# Designing a minibinder against a phage head-tail adaptor

An exposed phenylalanine, set on a strand beside a methionine, marks this site on the phage head-tail adaptor from a Gammaproteobacteria bacterium. Leucines lie nearby, and charged side chains border the patch.

Target sequence, possibly one domain of the protein: MSFDALLIHICNIGALTQGVGDAYGLPAETFPASYTDQECRIMANAGKEVKVGAEVYISDWTLFLPDDITVDEQDRISNIRLRSDSTVIDAGTYEVIKVIPRSDGVDEHHKELALRKVD

Starting binder, 71 residues: DKFKKRFYMLKDIMEYLIEQIEKEGEPDEEEKEEIEEFIEIAMAFLKEVENPEKYPILLEILLKLLKMRNQ

Backbone model:
């Protein structure tokens, strides 16, 4: 059995880095690549539309990653493509809003990320 | 163990898919394709393991997917 069938996508992971303020006094945020073409699996959330004040609804994705990938909330996921031939799945950039390590009570076996598109 | 980690990822992805479909009431076209995909992956896993009876949770989840496919 090929477990390659689970991680059929690739993505780029950019780690949030805050620098000194720019010419306008605001801290610069950059997302230097921590991983490029990282194997993953993205799946659509069966979508709760969240109606909150100025937002009519939110479309959510869940991203599955191996446990040894370092990723934190506020990091960026981008350039989601098929692993087999690099066909674009989503050219956009997403913010990691939650990192859920999944464990059997002894060892972590993978991570699940909740993603939200960056405007 | 790499094999153990992949098994748990497979299990959790299949449960996630089932959970999403149950919230919707029926699968959409992408989810119908995912049902076929994960049935195939789970069947391949069970054919390769020495003792498939050691994986009752995967068998249970696979039966749920088979039922959803036949609706």
């Amino acid at each position: 059995m090929s477990f390659d069938a689970l991680l059929i996508h690739i993505c780029n992971i950019g780690a949030l880095t805050q620098g000194v303020g720019d010419a306008y006094g605001l801290p610069a945020e950059t997302f230097p690549a921590s991983y490029t073409d990282q194997e993953c699996r993205i799946m659509a959330n069966a979508g709760k539309e969240v109606k909150v004040g100025a937002e009519v609804y939110i479309s959510d994705w869940t991203l599955f990653l191996p446990d040894d990938i370092t990723v934190d909330e506020q990091d960026r996921i981008s350039n989601i493509r098929l692993r087999s031939d690099s066909t674009v799945i989503d050219a956009g950039t997403y913010e990691v809003i939650k990192v859920i390590p999944r464990s059997d009570g002894v060892d972590e076996h993978h991570k699940e990320l909740a993603l939200r598109k960056v405007d | 163990d790499k094999f153990k980690k992949r098994f748990y990822m497979l299990k959790d992805i299949m449960e996630y898919l089932i959970e999403q479909i149950e919230k919707e009431g029926e699968p959409d076209e992408e989810e119908k394709e995912e049902i076929e995909e994960f049935i195939e992956i789970a069947m391949a896993f069970l054919k390769e393991v020495e003792n498939p009876e050691k994986y009752p949770i995967l068998l249970e989840i696979l039966l749920k997917l088979l039922k959803m496919r036949n609706q």

All structures and outcomes here were computed from models of the interface, and none was measured.

The binder's first helix began across target L6, M43, F64 and H110, while its second reached target M1 and R41. Each trial changed the parent, meaning the best design up to that point.

## K to R at position 5, E to F at position 24

This pair ranked lower than the parent. Arginine kept the lysine's salt bridge to target D67 and its contact with H109, but no longer packed against D67. Binder F24 touched target K48 as well as A46, an extra contact that brought no net benefit.

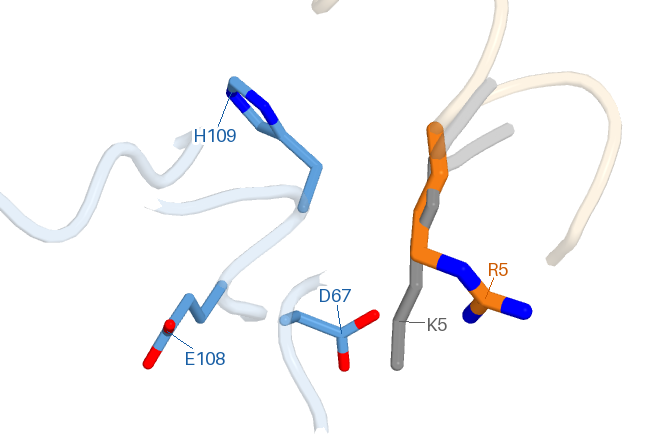
K to R at position 5 near target D67, E108 and H109, with the old side chain gray, the new one orange and the target's residues blue. Here and below, any dashes link polar atoms that lie close in one sampled model; the discussion ignores those that don't recur across predictions.

## K to E at position 4, F to M at position 45

The changes were predicted to diminish binding sharply. Binder K4 had formed a salt bridge with target D104, and glutamate put a like charge there instead. Methionine lost the phenylalanine's packing on target M1, and binder E48 lost its hydrogen bond to that residue's backbone. Both ends of the interface may have loosened.

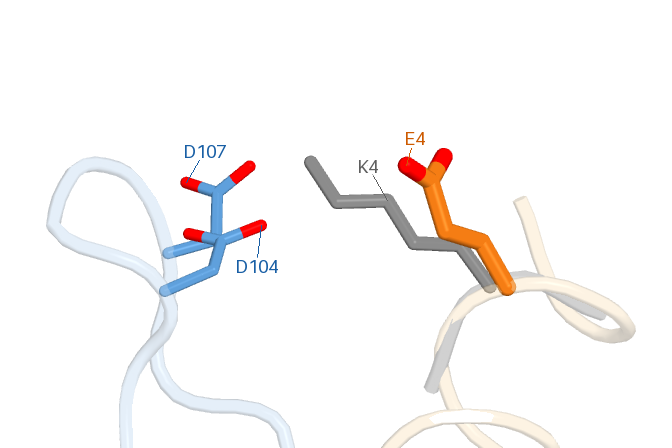
K to E at position 4, beside target D104 and D107.

## E to L at position 31, E to D at position 37

The variant ranked lower. Position 31 made no steady target contact with either side chain. Binder E37 had paired with target R41, and the shorter aspartate lost that salt bridge here, a plausible source of the decline.

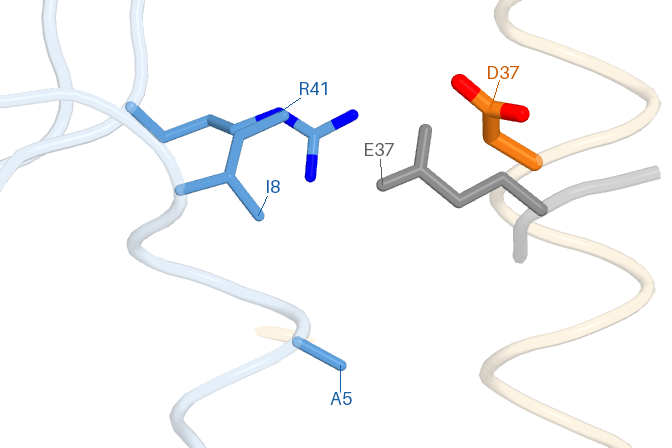
E to D at position 37, with target A5, I8 and R41.

## M to L at position 9, I to L at position 13

Together these ranked higher, and the variant became the parent. Binder L9 kept the methionine's contacts with target L6, L7 and H110 and added F3 and F64. Binder L13 retained target M43 and F64 while also reaching L6 and R41. The leucines probably filled the hydrophobic center more completely, though neither was tested alone.

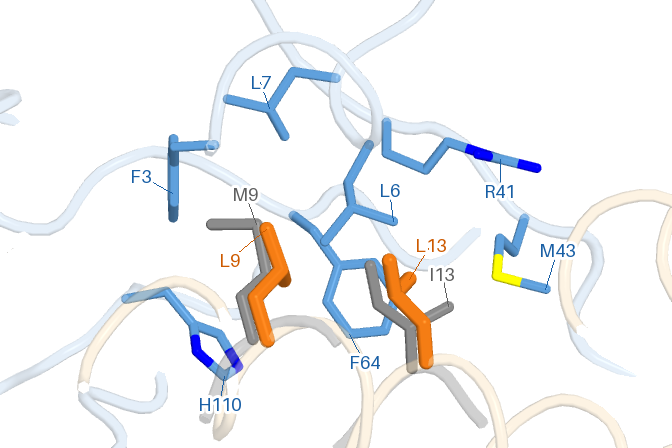
M to L at position 9 and I to L at position 13, among target F3, L6, L7, R41, M43, F64 and H110.

## R to N at position 6, L to H at position 9, E to R at position 24, I to K at position 41

This set ranked far lower, with no reliable placement on the target. In the parent, R6 had lain along target M1 to F3, E24 against A46, and I41 against M1 and L6. Polar histidine may have suited the hydrophobic surroundings of binder L9 poorly, but the causes could not be separated.

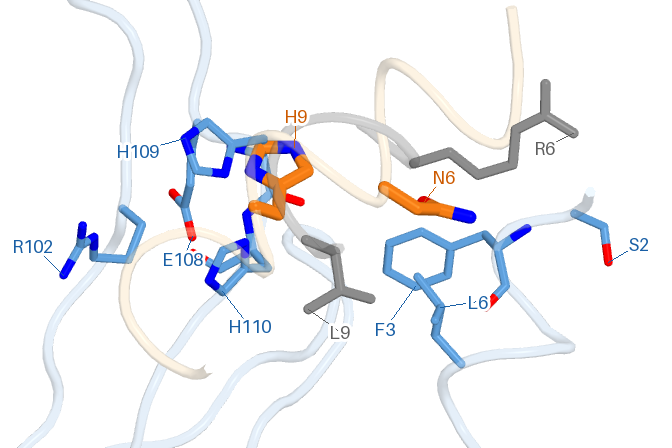
L to H at position 9 and R to N at position 6, overlaid on the parent's pose near target F3, L6 and H110.

## D to S at position 12, E to P at position 36

Predicted binding diminished. Binder D12 had made a salt bridge with target R102 and a hydrogen bond to H110, despite the like charge of nearby E112. Serine only grazed the surface. Position 36 stayed clear of the target, although proline could have disturbed the second helix.

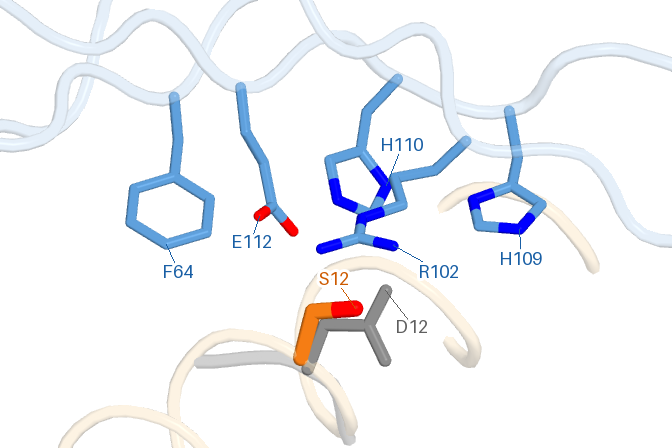
D to S at position 12, facing target R102, H110 and E112.

## L to I at position 13, L to T at position 17, E to Q at position 34, F to P at position 38

The result ranked far below the parent, and its binding pose was uncertain. Binder L13, L17 and F38 had all covered target M43, with E34 at the fringe. Threonine offered less hydrophobic surface, and proline removed an aromatic ring while probably straining its helix.

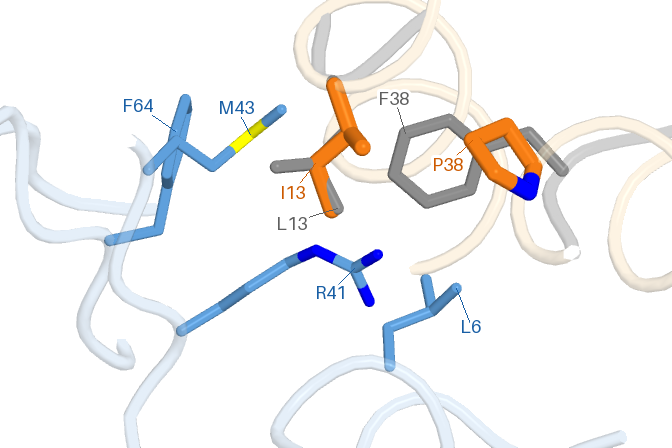
L to I at position 13 and F to P at position 38, with target L6, R41, M43 and F64.

## K to F at position 5, L to M at position 9, D to S at position 12, L to G at position 13

These changes were predicted to diminish binding greatly, and no dependable pose emerged. They removed the charges that had paired with target D67 and R102 and replaced both central leucines. Glycine likely left a hollow over target M43 and F64 and made the helix less stable.

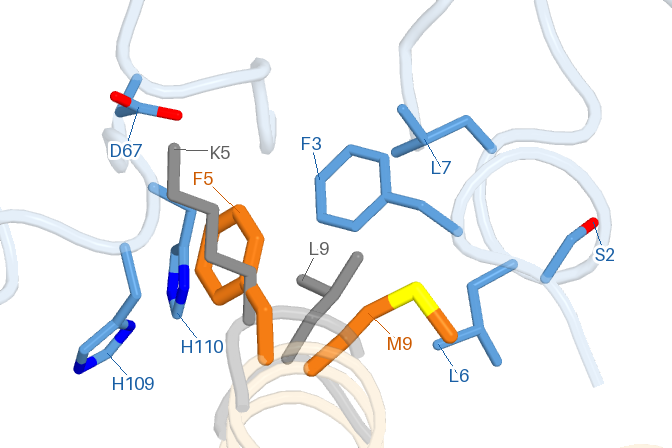
L to M at position 9 and K to F at position 5, overlaid on the parent's pose near target F3, L6, D67 and H110.

## L to M at position 9, Y to L at position 16, L to I at position 17, K to Q at position 23

The variant ranked much lower. Binder M9 gave up target F3 and F64. Leucine at 16 still packed on target M43, T62 and F64, but could not make the tyrosine's hydrogen bonds to T62 and the A44 backbone. Binder I17 only brushed target M43, while Q23 kept the contact with A46. Thinner packing and lost hydrogen bonds may both have mattered.

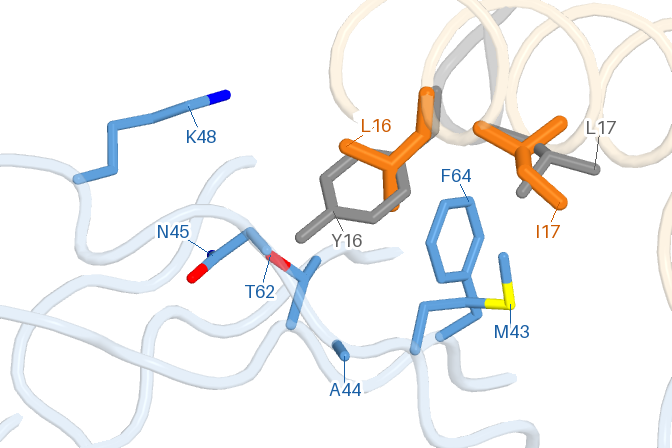
Y to L at position 16 and L to I at position 17, near target M43, A44, T62 and F64.

## K to Q at position 4, F to Y at position 38

The ranking fell steeply, and the binder could not be placed with confidence. Glutamine lacked the charge that had paired with target D104. Tyrosine added a hydroxyl to a ring that had rested on target R41 and M43, possibly crowding that spot.

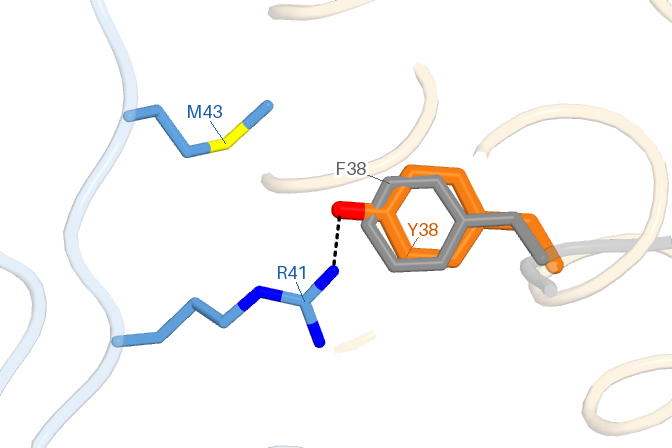
F to Y at position 38, beside target R41 and M43.

## L to T at position 9, L to A at position 10, Q to E at position 20, F to K at position 38

This combination ranked far lower and had no trustworthy pose. Both leucines had packed on target L6, and their smaller replacements probably left it poorly covered. Binder Q20 had hydrogen-bonded to the target A46 backbone, and lysine at 38 would have brought positive charge near target R41.

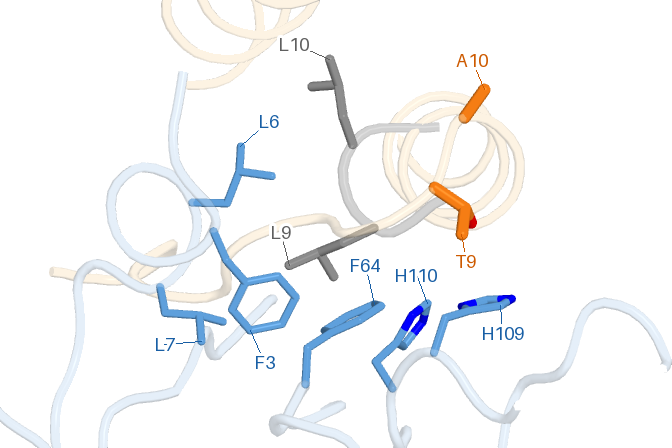
L to T at position 9 and L to A at position 10, overlaid on the parent's pose near target F3, L6, L7 and F64.

## K to E at position 5, L to Y at position 17, E to N at position 34, F to L at position 38

Predicted binding was greatly diminished, with the complex left uncertain. Glutamate at 5 reversed the charge facing target D67, which may have turned attraction into repulsion. The other changes all reshaped the surface that had faced target M43.

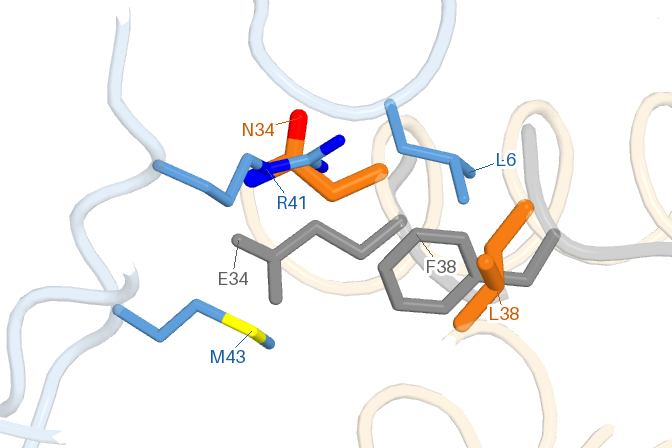
E to N at position 34 and F to L at position 38, overlaid on the parent's pose near target L6, R41 and M43.

## K to F at position 5, E to Q at positions 34 and 37, E to L at position 48

The design ranked far lower. Binder F5 found packing on target L7, P66 and H110 but gave up the D67 salt bridge. Binder Q37 made a hydrogen bond to target R41 in place of a salt bridge, Q34 remained peripheral, and L48 lost hold of target M1. The new packing apparently could not offset the lost polar interactions.

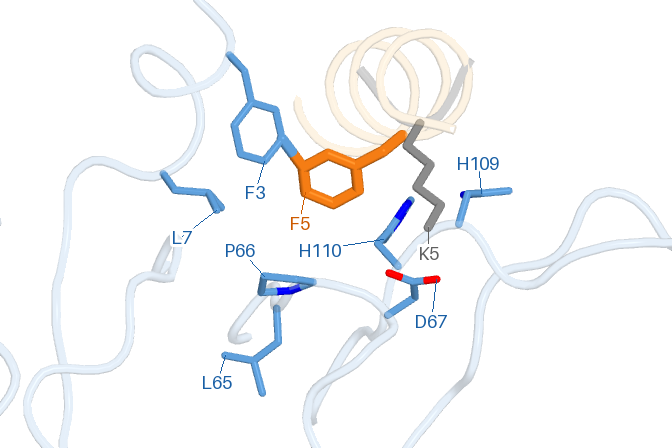
K to F at position 5, among target L7, P66, D67 and H110.

## E to D at position 37, F to L at position 38

These two changes ranked well below the parent, a large drop. This time aspartate kept the salt bridge to target R41, while leucine made only glancing contact with R41 and M43, where phenylalanine had packed. That modest loss did not readily explain the size of the drop.

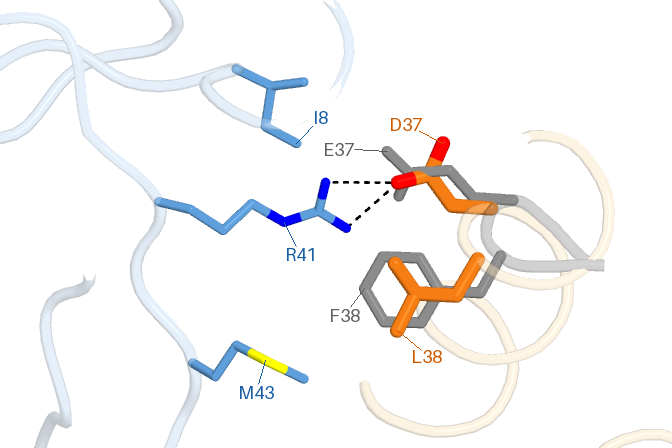
E to D at position 37 and F to L at position 38, with target I8, R41 and M43.

## K to R at position 5, L to A at position 9, D to E at position 12, E to Q at position 48

The set was predicted to diminish binding severely and gave no convincing pose. Positions 5 and 12 kept their charges but grew longer, and position 48, beside target M1, became neutral. Alanine at 9 was probably too small to span target F3, L6 and F64.

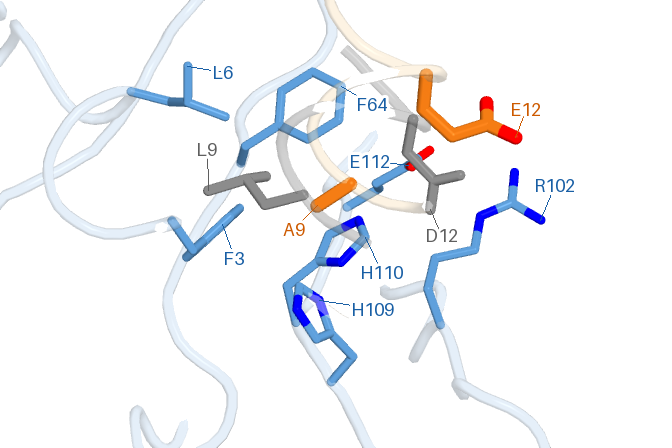
L to A at position 9 and D to E at position 12, near target F3, L6, F64, R102 and H110.

## L to F at position 13, E to I at position 48

This variant also ranked far lower, without a settled position on the target. Phenylalanine may have been too bulky for the space among target L6, R41, M43 and F64. Isoleucine's side chain could not replace the glutamate's hydrogen bond to the target M1 backbone.

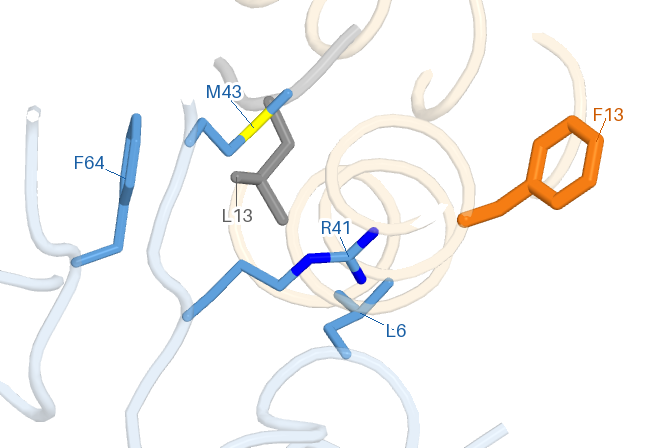
L to F at position 13, overlaid on the parent's pose among target L6, R41, M43 and F64.

## R to V at position 6, Y to H at position 16, F to L at position 38, I to K at position 41

These changes were predicted to boost binding, and all were kept. Binder V6 still packed on target M1, S2 and F3, without the arginine's hydrogen bond. Binder H16 preserved the bond to the target A44 backbone and the packing on M43 and T62, but lost F64 and the T62 hydrogen bond. Binder L38 only skimmed target R41.

Binder K41 kept the isoleucine's contacts with target M1 and L6 and added a hydrogen bond to the A5 backbone. It sat near the like charge of target R41, which gained a salt bridge from binder E34. The new polar contacts may have outweighed the losses, but no single change could be credited. Both L38 and K41 had appeared in much lower-ranked variants, so their context seemed to matter.

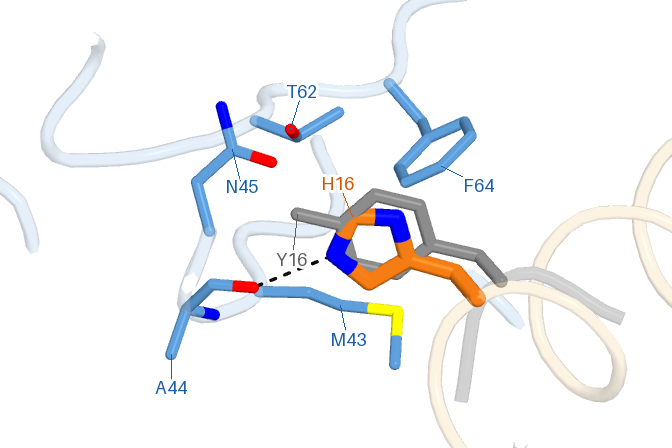
Y to H at position 16, with target M43, A44, N45, T62 and F64.

## The final design

That last variant was the best overall, ranking far higher than the start with a confidently modelled interface. It carried the changes to V6, L9, L13, H16, L38 and K41.

Final sequence: DKFKKVFYLLKDLMEHLIEQIEKEGEPDEEEKEEIEELIEKAMAFLKEVENPEKYPILLEILLKLLKMRNQ

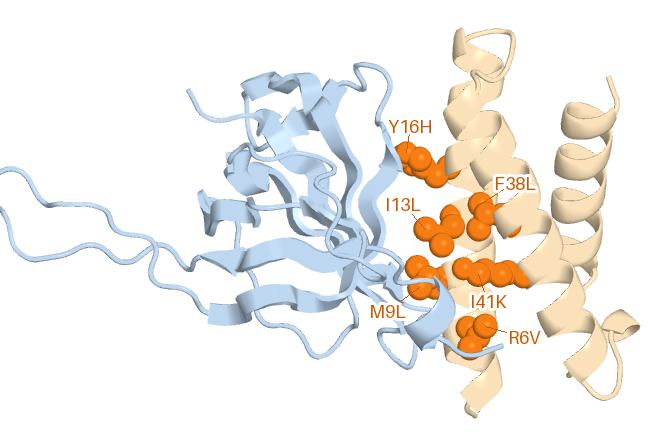
The final complex, with the target pale blue, the binder pale orange and side chains that differ from the start as orange spheres.

## What the target wants

The predictions favored a hydrophobic center, with binder leucines at 9 and 13 covering target F3, L6, M43 and F64, supported by leucines at 10 and 17. At 16, they favored a side chain able to hydrogen-bond to the target A44 backbone, as tyrosine and histidine did.

Around the rim, the preferred designs had lysines at 4 and 5 facing target D104, D107 and D67, aspartate at 12 against H110, and glutamates at 34 and 37 toward R41. Binder F45 and E48 held target M1. Valine at 6, leucine at 38 and lysine at 41 were favored only as a set with H16.

The predictions argued against reversing or removing the rim's paired charges, placing small, polar or much bulkier residues at 9 and 13, and putting proline in the second helix. Because every trial combined changes, these preferences remain inferences.